Designing a minibinder for uracil-DNA glycosylase

How does a small protein grip a surface that mixes greasy side chains, charges and polar backbone? Covering the greasy parts is favorable, but each polar group that loses its water needs a new partner. That is the problem a 69-residue minibinder faces on uracil-DNA glycosylase from Anaerotignum.

Target sequence: MDHLTQLCARLQEAASASPYAEKKLVFGDGCQNPRLMMIGEAPGGDEEKQGRPFVGKAGKNLSAFLETIGLQREEIYISNVVKLRPTKESPKTGKAVNRPPSKDEIAIFLPFLQEEFKVVNPQWIVTLTP

Starting binder sequence: QRRRRRRRELERLVRRLLDRAARGGVDVPAVRARRDEDKRIVIDAIIEMRVDGEIVEFRLTVFPTNDRD

Structure prediction before any mutation:
């Protein structure tokens, strides 16, 4: 079992023991030892549904950026700081909408992100901030 | 002195990557270098590009990895 698989298993166990036990986790994916590791804030609805990072609108934008700089998605590793979809109730519609992750959510996931950096071993880290 | 040379090399590498993006039709309105709390060199950039007829803004923070975090 490789280190990334072990790390993901530990994260799943930690999340299952937290208030977020019912949330679906979206783990990072991509190649090992990449030139770039791209790190977003949190998965959205499409990412939660598909179980992959950056597959919704943000993923389309990322693919366009990568094409512009001459990289393919398979050449990088993509992840998020928080690996579950943070939601809130829209005050206008009552429907679930995305929100920024909370400090508690970040605190749960940040130690695993730090280990993820070491296991993936990128040359460069790019974080995306809204 | 090695940290200064490493900083300049990092800045050049990041500029070359962003210059490649600019030649690909994206706009880069801001790029700056700073140091974080661990005195690690960090590059902040803003990139604007068109995706499916919309202008999309990417706010990036770029930093290298090394043996010591």
């Amino acid at each position: 079992m490789d280190h990334l698989t072990q790390l993901c298993a530990r994260l799943q166990e930690a999340a299952s023991a937290s208030p977020y036990a019912e949330k679906k986790l979206v783990f990072g994916d991509g190649c090992q030892n990449p030139r770039l590791m791209m790190i977003g804030e949190a998965p959205g609805g499409d990412e939660e549904k598909q179980g992959r990072p950056f597959v919704g609108k943000a993923g389309k934008n990322l693919s366009a950026f990568l094409e512009t700089i001459g990289l393919q998605r398979e050449e990088i590793y993509i992840s998020n700081v928080v690996k579950l979809r943070p939601t809130k109730e829209s005050p206008k519609t009552g429907k679930a909408v995305n929100r920024p992750p909370s400090k508690d959510e970040i605190a749960i996931f940040l130690p695993f992100l730090q280990e993820e950096f070491k296991v993936v071993n990128p040359q460069w880290i790019v974080t995306l901030t809204p | 002195q090695r940290r200064r040379r490493r900083r300049r090399e990092l800045e050049r590498l990041v500029r070359r990557l962003l210059d490649r993006a600019a030649r690909g039709g994206v706009d880069v309105p801001a790029v700056r270098a700073r140091r974080d709390e661990d005195k690690r060199i960090v590059i902040d950039a803003i990139i604007e590009m068109r995706v499916d007829g919309e202008i999309v803004e990417f706010r990036l923070t770029v930093f290298p990895t090394n043996d010591r975090d």

Every complex here is a computed model, and every outcome is a prediction rather than a measurement. Residues belong to the binder unless called the target's. Each mutant is made from and compared with the current lead, initially the starting design, which has no reliable placement on the target.

1. What does L17E/I47R/D52A/R59L do? This mutant is predicted to bind worse and is dropped. It puts charges in place of nonpolar side chains in helix 1 and strand 2, but neither design docks convincingly, so contacts cannot explain the decline.

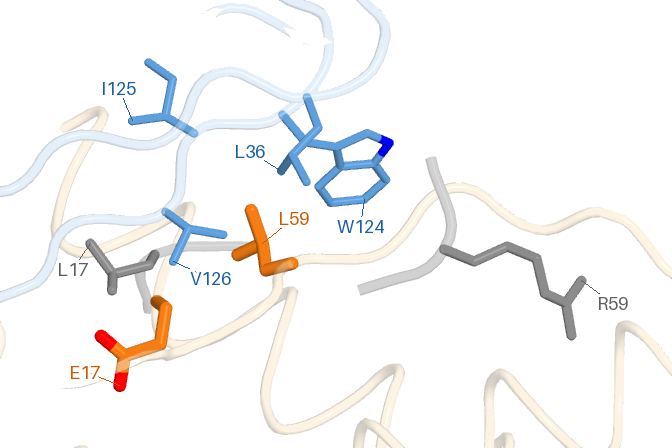
R59L and L17E near target L36, W124, I125 and V126, with the old binder laid onto the new pose, old side chains gray, new ones orange and target residues blue. Here and below, any dashes link polar atoms that lie close in one sampled model; the discussion ignores those that don't recur across predictions.

2. And R59L alone, in strand 3? Predicted binding is about the same, and the current lead stays. The placement remains uncertain, though the previous decline now seems to involve the other three mutations.

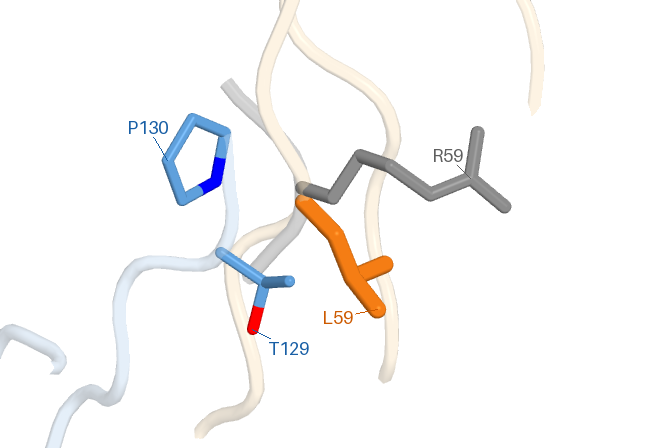
R59L near target T129 and P130.

3. What happens with R20K/G24N in helix 1? The pair is predicted to bind better and becomes the current lead. A definite pose appears: K20 rests against target I69, while N24 touches target T68 and hydrogen-bonds to its backbone. Glycine has no side chain to offer such a bond, but either mutation could drive the gain.

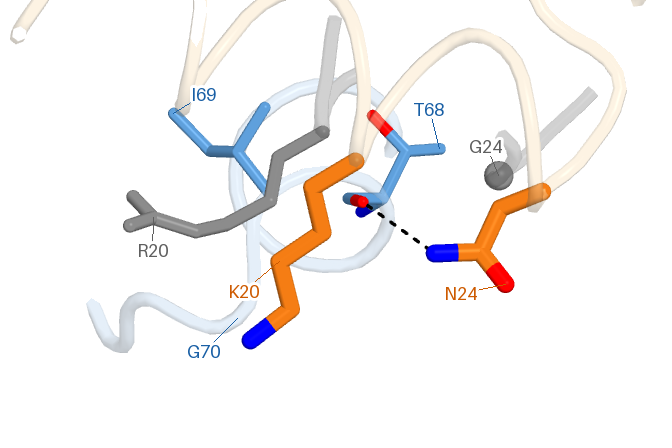
R20K/G24N beside target T68, I69 and G70.

4. How does L13Y, in the same helix, fare? It is predicted to bind far better and is carried forward. Both leucine and tyrosine lie against target W124, so the likely difference is that a broad aromatic ring fits the flat tryptophan better.

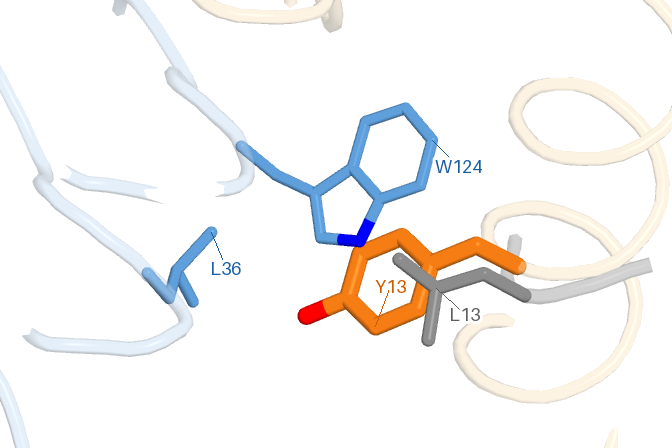
L13Y beside target L36 and W124.

5. What follows from Y13E/A21E? The mutant is predicted to bind far worse and is discarded. In the current lead, Y13 meets target W124, and A21 grazes target F65, T68 and I69. With glutamates there, no reliable pose remains, plausibly because these largely nonpolar surroundings cannot compensate a buried charge.

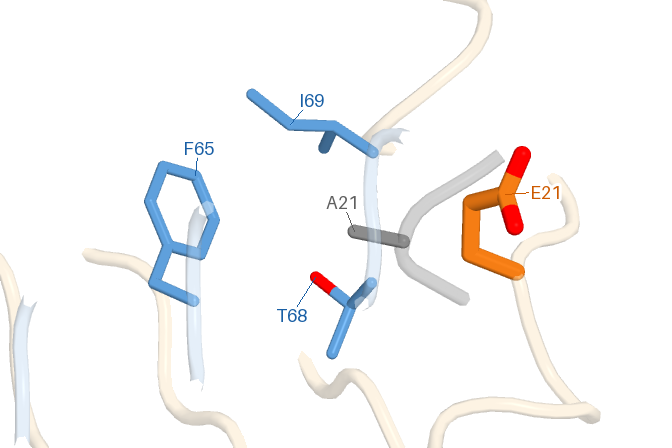
A21E near target F65, T68 and I69, with the mutant laid onto the earlier pose.

6. What about M49S/D52Q? Predicted binding is far worse, so neither is kept. M49 in strand 2 covers target A64 and F65, and loop residue D52 forms a salt bridge with target K60. Serine is short and glutamine uncharged, so either loss might explain why the mutant no longer docks clearly.

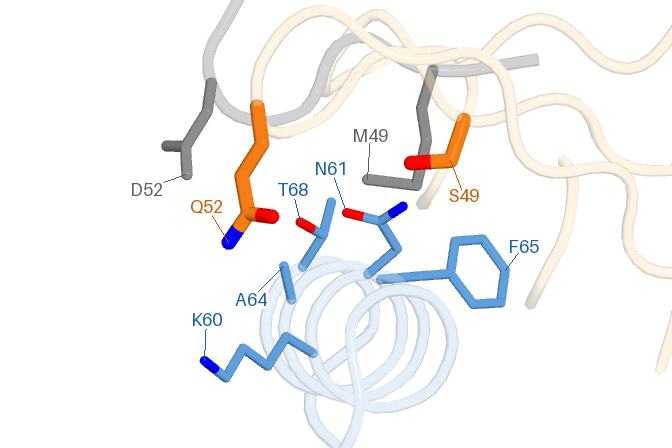
M49S/D52Q near target K60, A64 and F65.

7. Where does K20S/F63L take us? To a design predicted to bind far worse, which is set aside. K20 had leaned on target I69, while F63 in strand 3 paired its backbone with target I125 and covered target I125 and T127. The pose becomes uncertain, perhaps because smaller side chains bury too little surface.

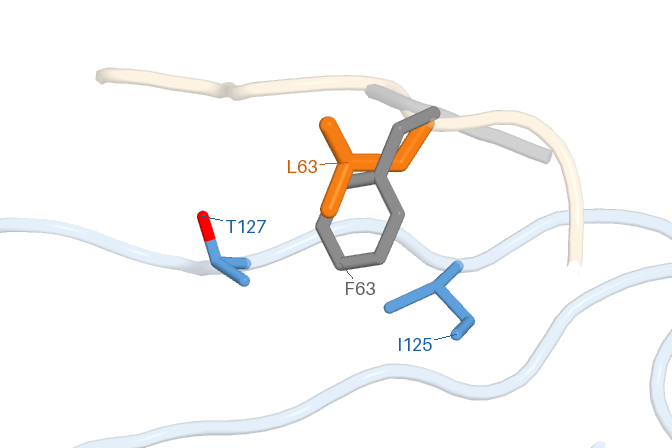
F63L beside target I125 and T127.

8. What comes of E9V/I47Y/M49L/F63I? It is predicted to bind far worse, and the current lead stands. All four original residues touch the target: E9 at target W124, I47 and M49 around target F65, and F63 at target I125 and T127. The replacements are largely nonpolar, which suggests that shape matters, but without a dependable pose no culprit can be identified.

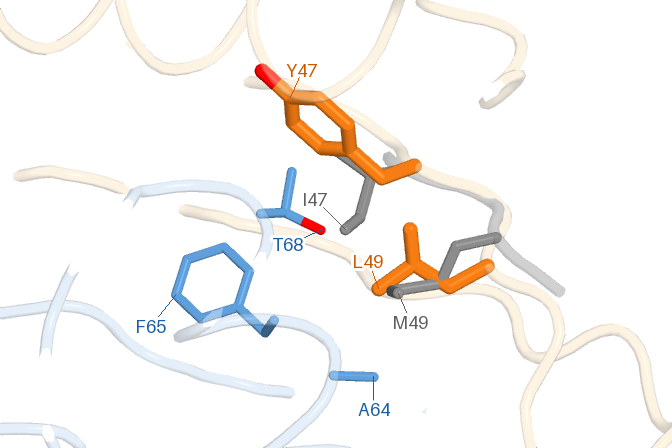
M49L and I47Y near target A64, F65 and T68.

9. How about A21L/R32K/M49I/T61A? This mutant is predicted to bind far worse and goes no further. Its placement is unresolved. R32 had no steady contact, and T61 bonded to target T127 through backbone atoms that alanine retains. Crowding by L21 or branching at I49, both near target F65, is therefore a reasonable suspicion.

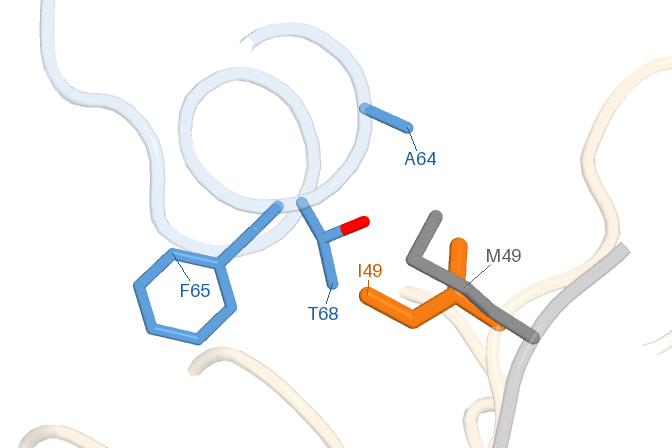
M49I near target A64, F65 and T68.

10. Does R68N, near the chain's end, change anything? Predicted binding hardly moves, and R68 stays. Neither side chain makes a lasting target contact from this loop.

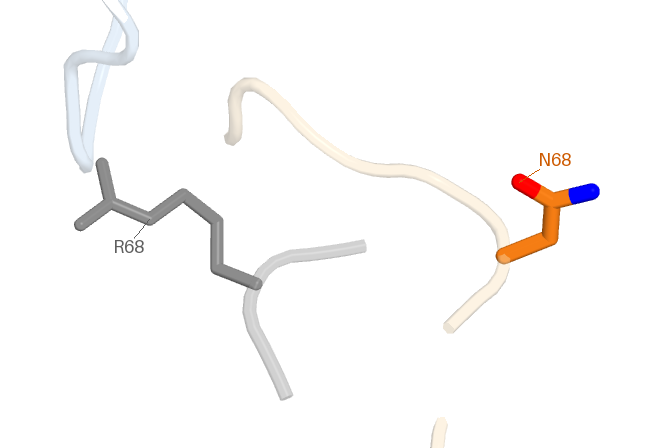
R68N, with the old binder laid onto the new pose and no target residue close enough to draw.

11. What is the effect of R59H/T65N? The mutant is predicted to bind better and becomes the current lead. H59 keeps the backbone pairing with target T129 but loses arginine's hydrogen bond to the backbone of target P130. Loop residue N65 preserves threonine's contacts with target P122, Q123 and I125 and adds a hydrogen bond to the backbone of target F117. Nearby, D67 now touches target K118, while R68 meets target N121 and bonds to the backbone of target P34. Asparagine's longer reach may help seat the loop, although neither mutation is tested alone.

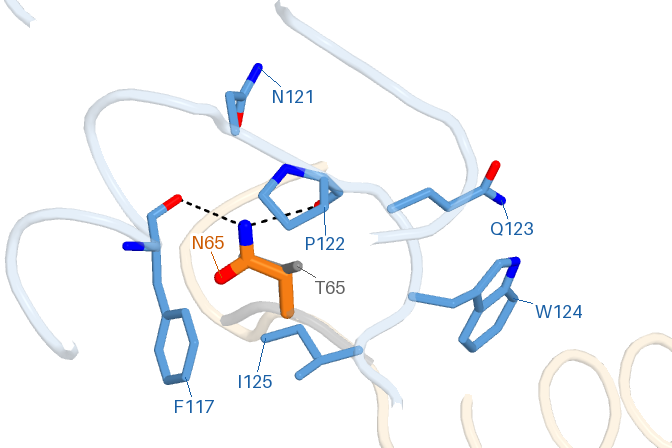
T65N beside target F117 and N121 through I125.

12. What if we make N24V? It is predicted to bind far worse, so asparagine stays. Valine still touches target T68, but its side chain cannot hydrogen-bond to the backbone there. Three other contacts also disappear: D52 with target K60, L60 with target F65, and N65 with target F117. The N24 bond may thus help position the whole binder.

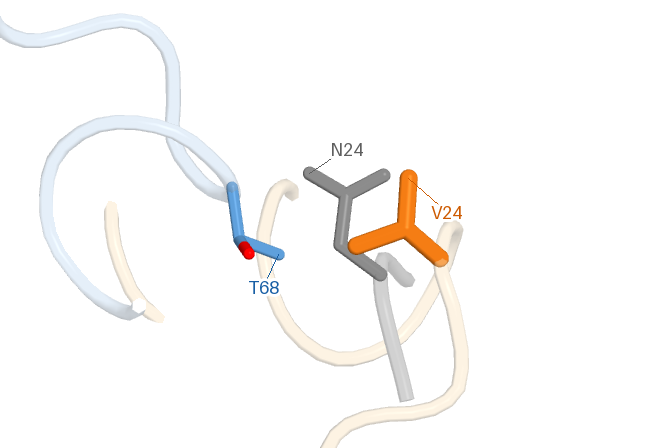
N24V beside target T68.

13. How does L17M/T61S/P64R/D67Y turn out? Predicted binding is better, and all four are carried forward. M17, S61 and R64 keep their predecessors' contacts with target I69, T127 and W124, respectively. Where aspartate touched only target K118, Y67 spreads across target Q114, F117 and K118. That wider cover may contribute, though the credit cannot be divided. Meanwhile Y13 loses touch with target R35, and R68 loses hydrogen bonds to the target backbone at P34 and N121.

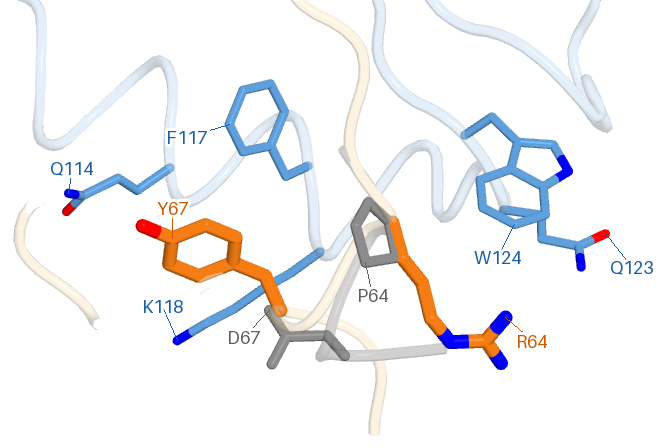
D67Y and P64R near target Q114, F117, K118 and W124.

14. What does E9A in helix 1 bring? It is predicted to bind about as well, leaving the current lead in place. Glutamate lies against target W124 while alanine only brushes it, so this contact seems to contribute little.

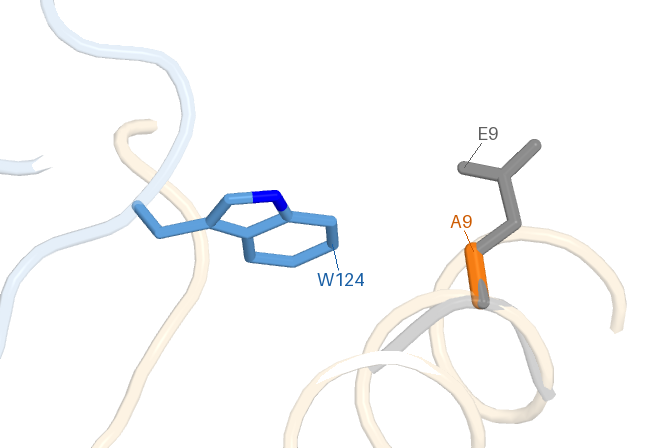
E9A beside target W124.

15. And V62I in strand 3? The binding prediction is essentially unchanged, and valine stays. Both branched side chains sit against target V126, and the extra carbon finds no new partner.

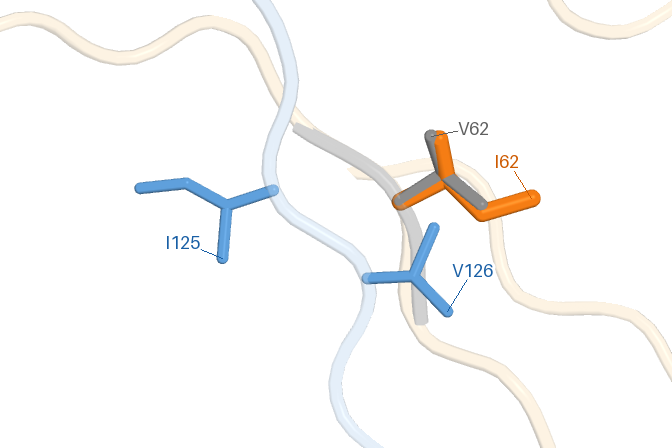
V62I beside target I125 and V126.

16. What should we expect of V51P/R68Y? The pair is predicted to bind far worse and is dropped. V51 had contacted target A64, and R68 had touched and hydrogen-bonded to target N121; the mutant has no trustworthy pose. Proline lacks a backbone NH and may distort strand 2. The harmless R68N does not clear R68Y, however, since it came before R68 had a steady contact.

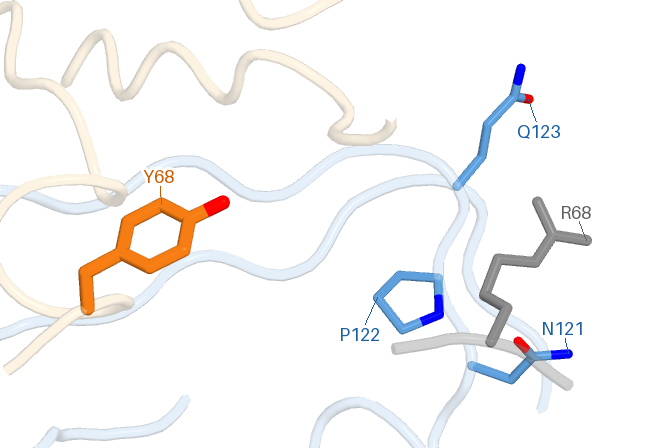
R68Y near target N121, P122 and Q123, with the mutant laid onto the earlier pose.

17. What results from Y13G/S61T/N65R/Y67F? It is predicted to bind far worse and is not kept. G13 scarcely reaches target W124, while T61 maintains the backbone bond to target T127. R65 bonds to target N121, giving up hydrogen bonds to target F117 and P122 and contact with target I125. F67 leaves tyrosine's patch and merely skims target N121. F63 also loses target T127, and R68 its packing against target N121. Several of these losses probably add up.

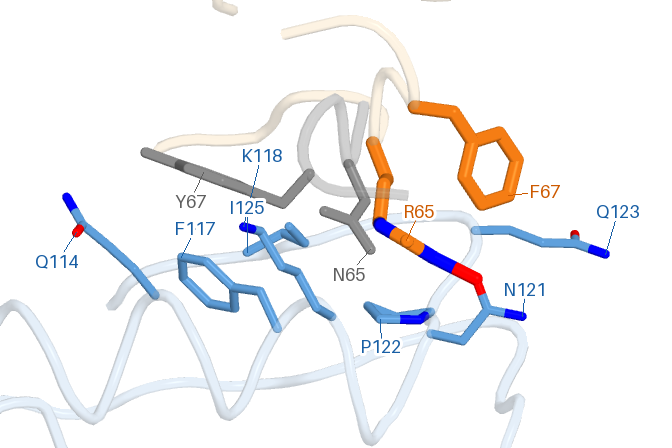
N65R and Y67F near target Q114, F117, K118, N121 and P122.

The best design overall is mutant 13, which carries L13Y/L17M/R20K/G24N/R59H/T61S/P64R/T65N/D67Y. It is predicted to bind far better than the start, with a confidently modeled interface.

Final binder sequence: QRRRRRRRELERYVRRMLDKAARNGVDVPAVRARRDEDKRIVIDAIIEMRVDGEIVEFHLSVFRNNYRD

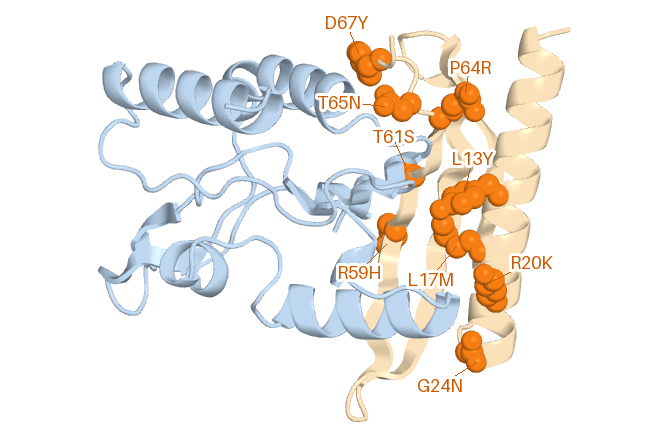
The final complex, with the target pale blue, the binder pale orange and side chains that differ from the start as orange spheres.

So what does this target want? The predictions favor a strand paired with the target's own, the backbones of H59, S61, F63 and N65 bonding to target T129, T127, I125 and Q123. Nonpolar side chains fill in alongside: I47, M49, V51, F58 and L60 around target A64 and F65, and valine or isoleucine at 62 against target V126. Acidic D52 and E54 meet target K60 and K57.

The clearest single preferences are an aromatic tyrosine at 13 against target W124 and a hydrogen-bonding asparagine at 24 against target T68. Evidence from combined mutations also favors long side chains at 17 and 20 over target I69, phenylalanine at 63, asparagine at 65 and tyrosine at 67. The predictions argue against valine at 24 and, less directly, against charge at 13 or 21, glycine at 13, replacing M49, and proline in strand 2.